Scientist: This site on the target, an HTH arsR-type domain-containing protein, mixes arginines and other polar groups with prolines and isoleucines. A binder has to make up for the water it strips from the first kind while covering the second. Our starting point is a helical minibinder of 85 residues.

Target: MNDQIIRVTRALNHPIRIQILYYLNDNQKSSVNNLVKQFDVSQPAISRHLRILEEAKLVKSEQVKQERYYSLEDKHVIKILDVLRRHVNEDF

Starting binder: SYKEQLESKLDRAKDIKEDVSNAETEAEMKKVYYDIQNLNYELMGIDSKTKGLGDPDLESLIDEAEDVLDDAIVELFLKAVALSQ

In silico complex, binder last:
């Protein structure tokens, strides 16, 4: 099994990580502080989730002055999630 | 206390990981998948309630439980792949 596929499998396990991916898809990029506000979880938890997503190459970060901004690496993960959501709704 | 709740949830996460190892049928694998997701939601709820405390022991317990569940989903995925061959 490809190590990157395993990292993606881990990354998609947590509902907050999925919600972050959709949020970034809708808003293009976001700072850590904004994500903390949006998801009502601690800053260390958000930072850990972003690290896991970045290691899976699902998000990327950019330092702009004193703030770190995250965005989707590309939209492939959104297409995968959309297919899975459509499948679950059709036959479960 | 939250610490006792999180210690119990960490124990539950370890039990779920063992259940993955023992799952043999599609129904058992489906159940374990939902057990993983339900516990992730429970941990998220406690994190929300405790984020203002800044307690590193609580944060560590949440992180550890979530890591166990991430390991469990990987094992479940690999088992599902193996059974499909």
């Amino acid at each position: 099994m490809n190590d990157q596929i395993i990292r993606v499998t881990r990354a998609l396990n947590h509902p907050i990580r999925i919600q972050i991916l959709y949020y970034l898809n809708d808003n293009q990029k976001s700072s850590v502080n904004n994500l903390v506000k949006q998801f009502d979880v601690s800053q260390p938890a958000i930072s850990r989730h972003l690290r896991i997503l970045e290691e899976a190459k699902l998000v990327k970060s950019e330092q702009v002055k004193q703030e770190r901004y995250y965005s989707l690496e590309d939209k492939h993960v959104i297409k995968i999630l959309d297919v899975l959501r459509r499948h679950v709704n059709e036959d479960f | 206390s939250y610490k006792e709740q999180l210690e119990s949830k960490l124990d539950r996460a370890k039990d779920i990981k063992e259940d993955v190892s023992n799952a043999e049928t599609e129904a058992e694998m489906k159940k374990v998948y939902y057990d993983i997701q339900n516990l992730n939601y429970e941990l998220m709820g406690i994190d929300s309630k405790t984020k203002g405390l800044g307690d590193p022991d609580l944060e560590s317990l949440i992180d550890e439980a979530e890591d166990v569940l991430d390991d469990a989903i990987v094992e479940l995925f690999l088992k599902a792949v193996a059974l499909s061959q």

Colleague: All structures and binding effects here are computed predictions, not experimental measurements. Each step mutates the template, meaning the best binder so far.

Scientist: What does E66A do in the binder's third helix?

Colleague: Predicted binding is reduced. The glutamate hydrogen-bonds to target H14, rests against it, and forms a salt bridge with target R48. Alanine cannot supply those polar interactions, which may explain the loss, although the variant has no reliable pose.

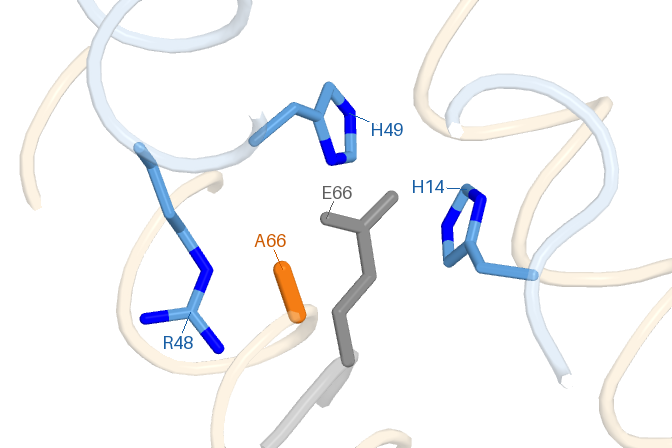
E66A beside target H14, R48 and H49, with the old side chain gray, the new one orange and target residues blue. Here and below, any dashes link polar atoms that lie close in one sampled model; some don't hold up in repeat predictions, and the text doesn't count them.

Scientist: And K51S, in the second helix?

Colleague: It ranks lower. The lysine lies along the target loop of D40, V41 and S42, pairing its charge with D40. The new arrangement is uncertain, but a short, neutral serine probably cannot stand in for it.

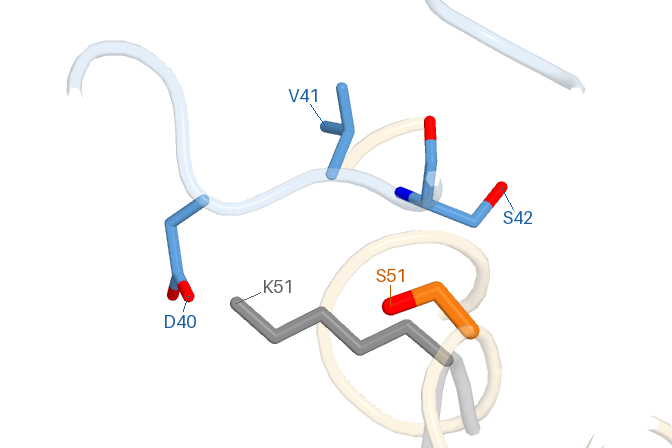
K51S laid onto the earlier design's pose, with target D40, V41 and S42.

Scientist: What about V74P in the third helix?

Colleague: Predicted binding is essentially unchanged. Valine touches target I6 and R10, while the proline variant cannot be placed with confidence. Proline usually strains a helix, so the contacts leave this tolerance unexplained.

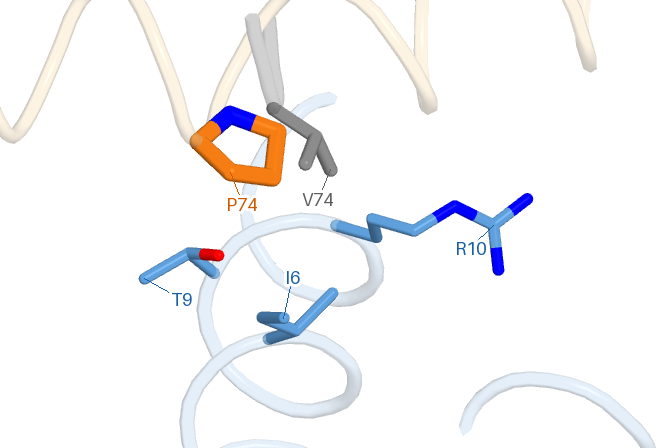
V74P with target I6, T9 and R10.

Scientist: How does Q37D fare in the second helix?

Colleague: Predicted affinity decreases, so the starting design remains the template. Glutamine hydrogen-bonds to both the backbone and side chain of target N13. Aspartate is shorter and lacks the amide donor, a plausible cause, though its placement is unclear.

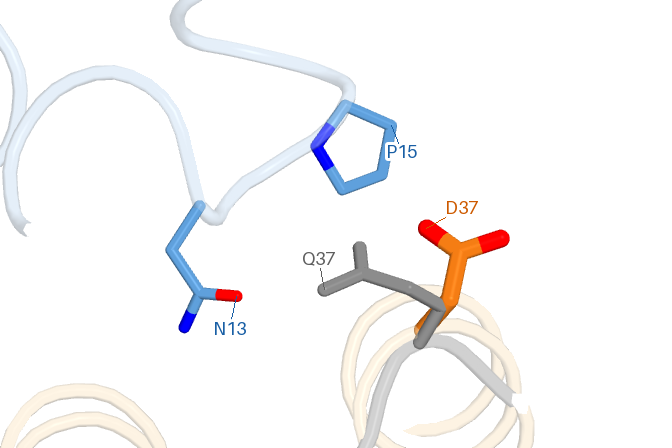
Q37D with target N13 and P15.

Scientist: What happens with D63F in the third helix?

Colleague: Predicted affinity increases greatly, and this becomes the template. Aspartate makes a salt bridge with target R48. Phenylalanine gives that up but stays against R48 and also reaches target P44 and A45. Covering this nonpolar patch appears to be worth more than the charge pair.

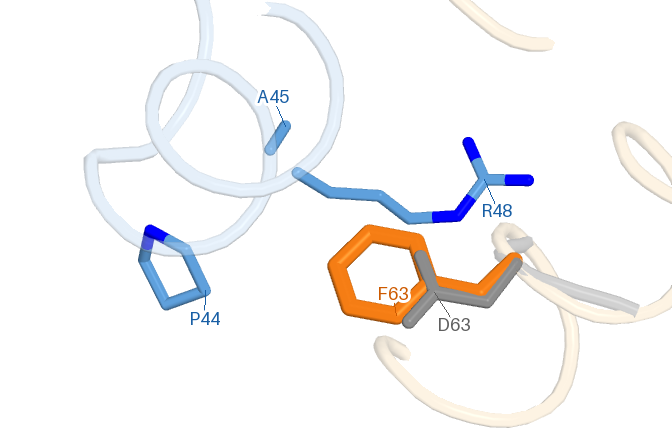
D63F with target P44, A45 and R48.

Scientist: And Q5L in the first helix?

Colleague: It ranks about the same and is not kept. Neither side chain makes lasting contact with the target.

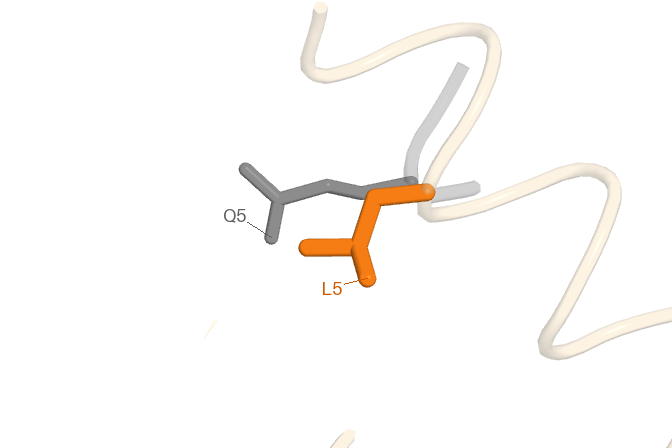
Q5L, with no target residue near enough to draw.

Scientist: What comes of M44V in the second helix?

Colleague: The modelled interface improves greatly, and the mutation joins D63F in the template. Methionine spreads over target H14, P15 and I16, whereas valine touches only I16. Binder Q37 also loses its hydrogen bond to the target N13 backbone. A compact, less flexible side chain may fit at lower cost, but the contacts alone do not explain the gain.

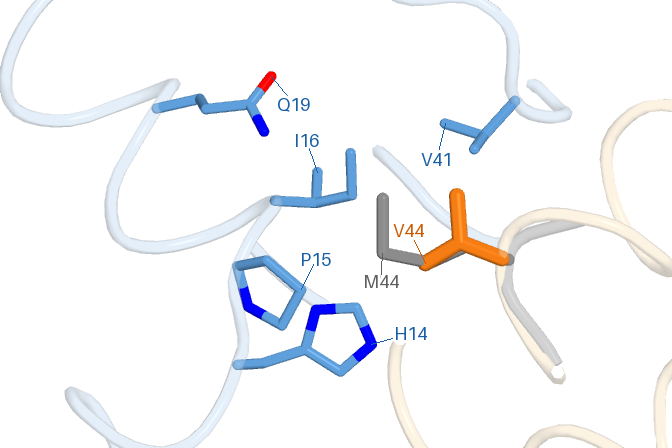
M44V with target H14, P15, I16, Q19 and V41.

Scientist: How about Y34F, earlier in that helix?

Colleague: Predicted affinity holds about level, and the template stays. Tyrosine has no persistent target contact, and phenylalanine only grazes target E90. Binder N40 loses touch with target P15, at no evident cost.

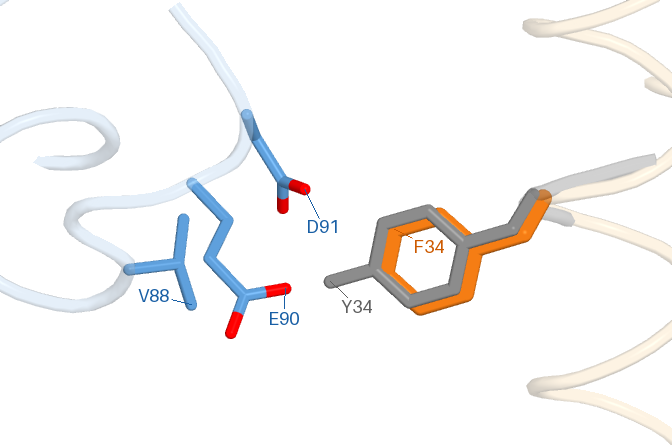
Y34F with target V88, E90 and D91.

Scientist: Back in the third helix, what does F63W do?

Colleague: The modelled interface deteriorates. Tryptophan keeps target P44 and R48 but loses A45. Binder N40 also comes away from target H14 and P15, and binder D47 loses its hydrogen bond to the target S42 backbone. The larger ring may shift the binder, so phenylalanine stays.

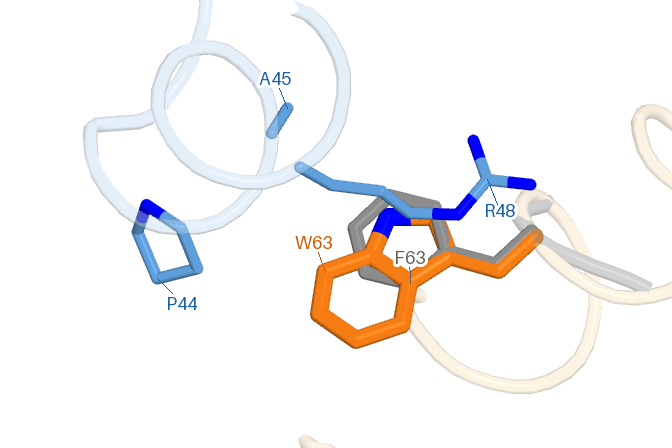
F63W with target P44, A45 and R48.

Scientist: And N40H in the second helix?

Colleague: This step ranks lower. Like asparagine, histidine bonds to the target N13 backbone and touches target H14. It adds a hydrogen bond and packing with N13 but leaves target P15, and the backbone of binder L69 loses its bond to N13. The new interactions seem not to repay those displaced.

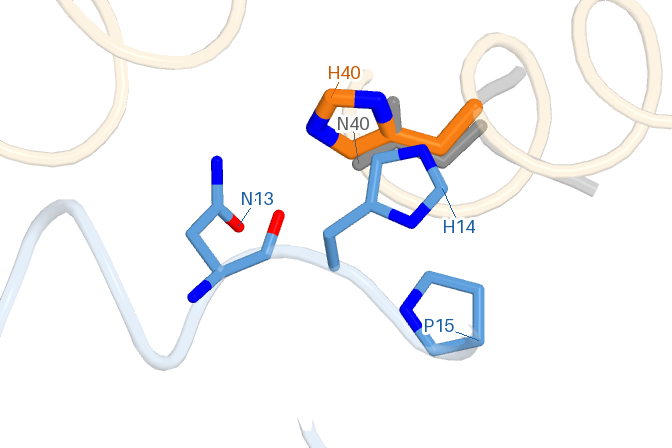
N40H with target N13, H14 and P15.

Scientist: What about S48L, further along that helix?

Colleague: Predicted binding is sharply reduced. Serine hydrogen-bonds to the backbone and side chain of target D40, while leucine merely brushes target F39. Binder D47 loses its bonds to target S42, and binder K51 leaves target V41. Although binder E59 gains a bond to S42, the small hydroxyl probably helps organize the whole polar network on this loop.

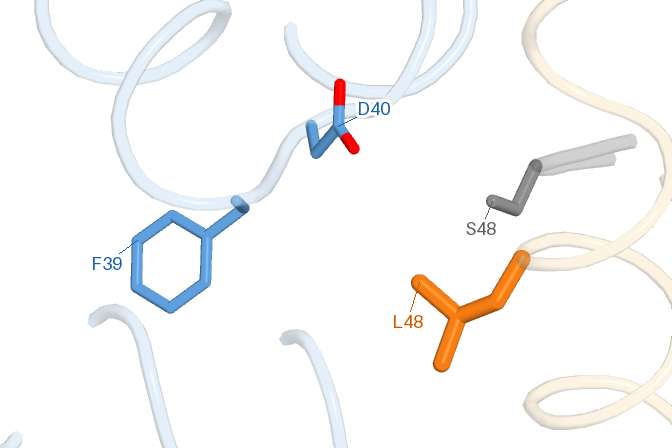
S48L with target F39 and D40.

Scientist: How does F77Q fare, late in the third helix?

Colleague: Predicted affinity decreases. Phenylalanine covers target M1, I5 and T9, and glutamine retains only T9. A polar amide is presumably a poorer partner for methionine and isoleucine.

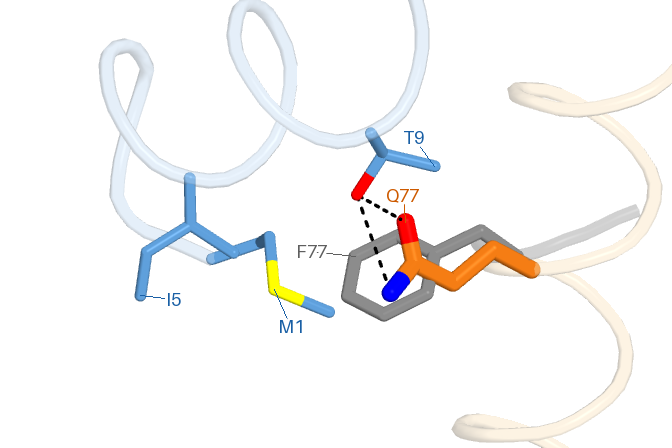
F77Q with target M1, I5 and T9.

Scientist: And I73F, a turn earlier?

Colleague: Predicted binding is improved, and the template takes this mutation. Isoleucine touches target N13, and the ring extends to target T9 as well. Binder Q37 regains its bond to the N13 backbone, while target R10 gains a hydrogen bond with the backbone of binder D67 and a salt bridge with binder D70. In exchange, binder N40 and L69 lose hydrogen bonds to N13, and binder F77 leaves target I5. The benefit may come from both the wider coverage and this rearrangement.

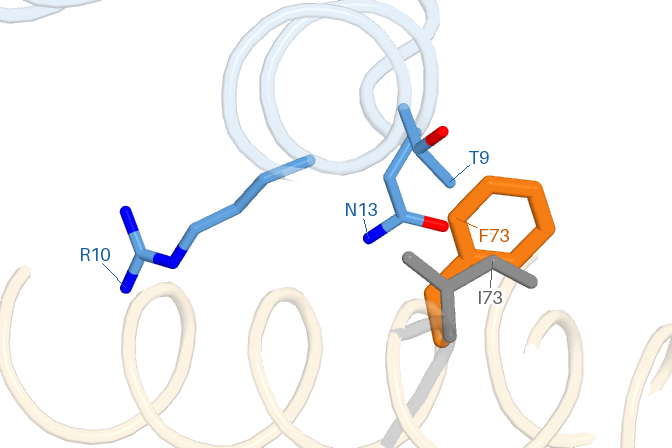
I73F with target T9, R10 and N13.

Scientist: What does E66R do in the same helix?

Colleague: It ranks far lower. The glutamate's partners are target H14 and R48, so this mutation would put a positive charge near another. Repulsion is a reasonable inference, though there is no dependable pose to show it.

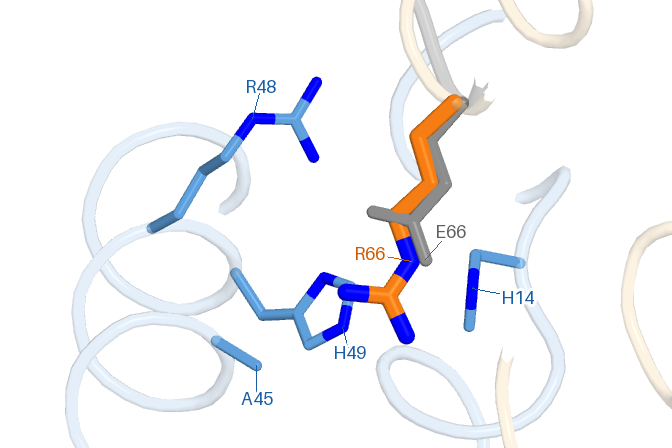
E66R laid onto the earlier design's pose, with target H14, A45, R48 and H49.

Scientist: And E66D?

Colleague: Predicted binding is about unchanged, and glutamate stays. Aspartate keeps the salt bridge to target R48 but loses target H14, as does binder N40. Taken with alanine and arginine, this suggests that negative charge matters more here than reaching the histidine.

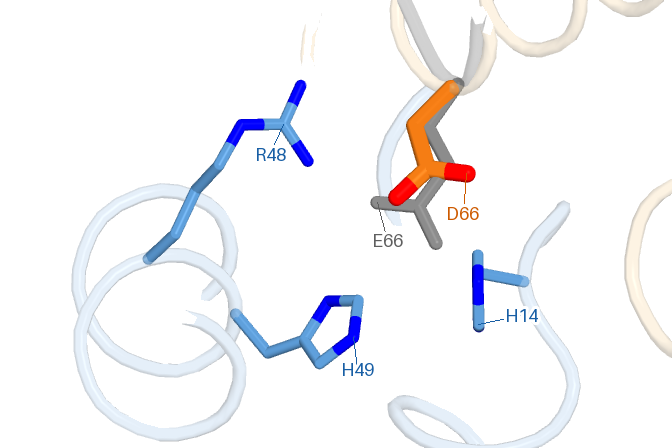
E66D with target H14, R48 and H49.

Scientist: What happens with L69Y, also in the third helix?

Colleague: The modelled interface deteriorates badly. Leucine and tyrosine both only skim target N13, so the contacts offer no explanation. The bulkier ring might disturb packing between the binder's own helices.

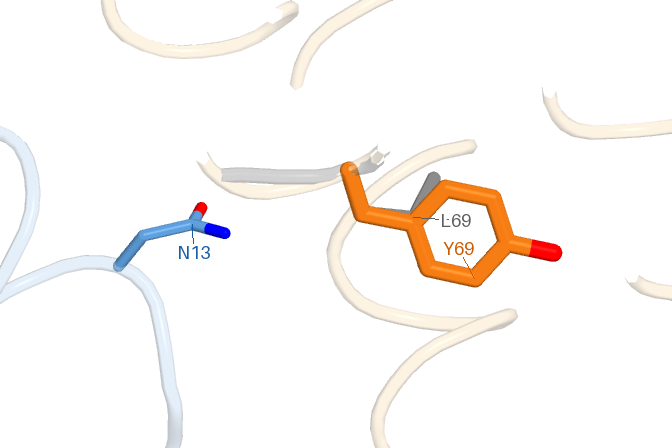
L69Y with target N13.

Scientist: How about S21G in the first helix?

Colleague: Its ranking barely moves, and the template stays. Neither serine nor glycine engages the target steadily.

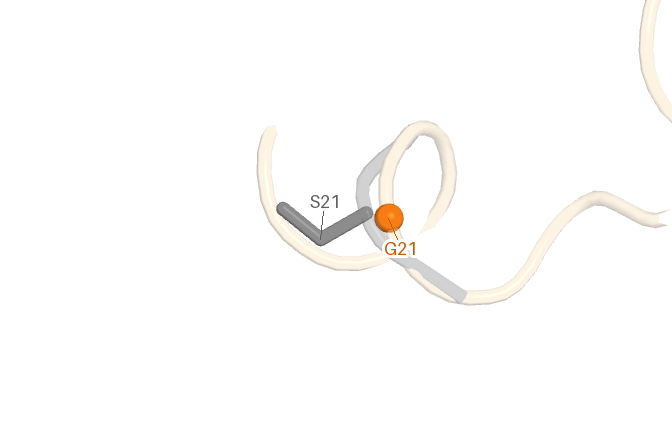
S21G, with no target residue close enough to show.

Scientist: And S8G in that helix?

Colleague: Predicted affinity is much the same, so it is not carried forward. This position also lacks a stable target contact before and after. Glycine can loosen a helix, but no penalty shows here.

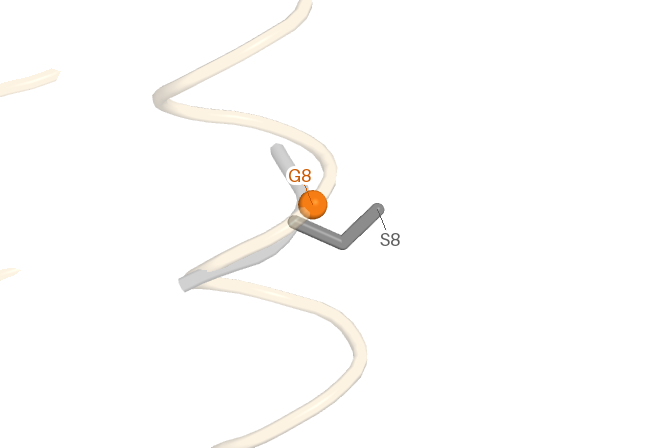
S8G, with no target residue within drawing range.

Scientist: Which design comes out best overall?

Colleague: The one carrying M44V/D63F/I73F, which ranks far above the start and has a confidently predicted interface.

Final binder: SYKEQLESKLDRAKDIKEDVSNAETEAEMKKVYYDIQNLNYELVGIDSKTKGLGDPDLESLIFEAEDVLDDAFVELFLKAVALSQ

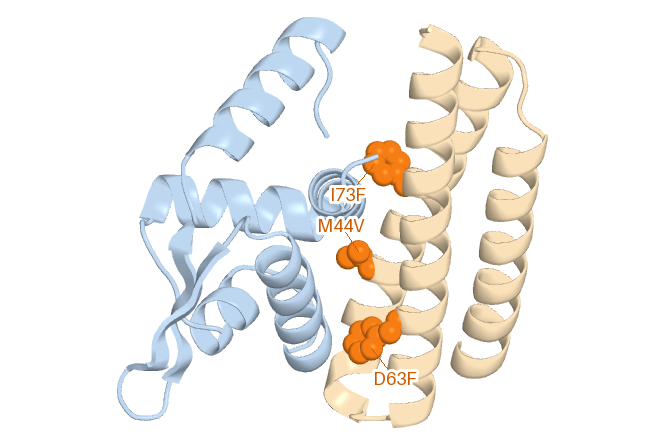
The final complex, with the target pale blue, the binder pale orange and the side chains changed by M44V/D63F/I73F as orange spheres.

Scientist: So what does this target want from a binder?

Colleague: The predictions favor well-fitted nonpolar side chains set among polar anchors on the binder's second and third helices. Binder F63 covers target P44, A45 and R48, compact V44 meets target I16, F73 lies over target T9 and N13, and F77 covers target M1 and T9.

For the anchors, they favor an acid at binder position 66 facing target R48, glutamine at 37 for target N13, and asparagine at 40 beside target H14 and P15. Binder S48 and K51 suit target D40. Binder D47 also bonds to target S42, and binder D67, D70 and D71 pair with target R10, though no mutation tests these directly.

In the binder, the predictions argue against removing or reversing the charge at 66, losing the lysine at 51, or replacing the serine at 48 with a bulky hydrophobe. They also disfavor aspartate at 37 and a polar amide at 77. Extra size is no general remedy, since tryptophan at 63, histidine at 40 and tyrosine at 69 all reduce predicted binding.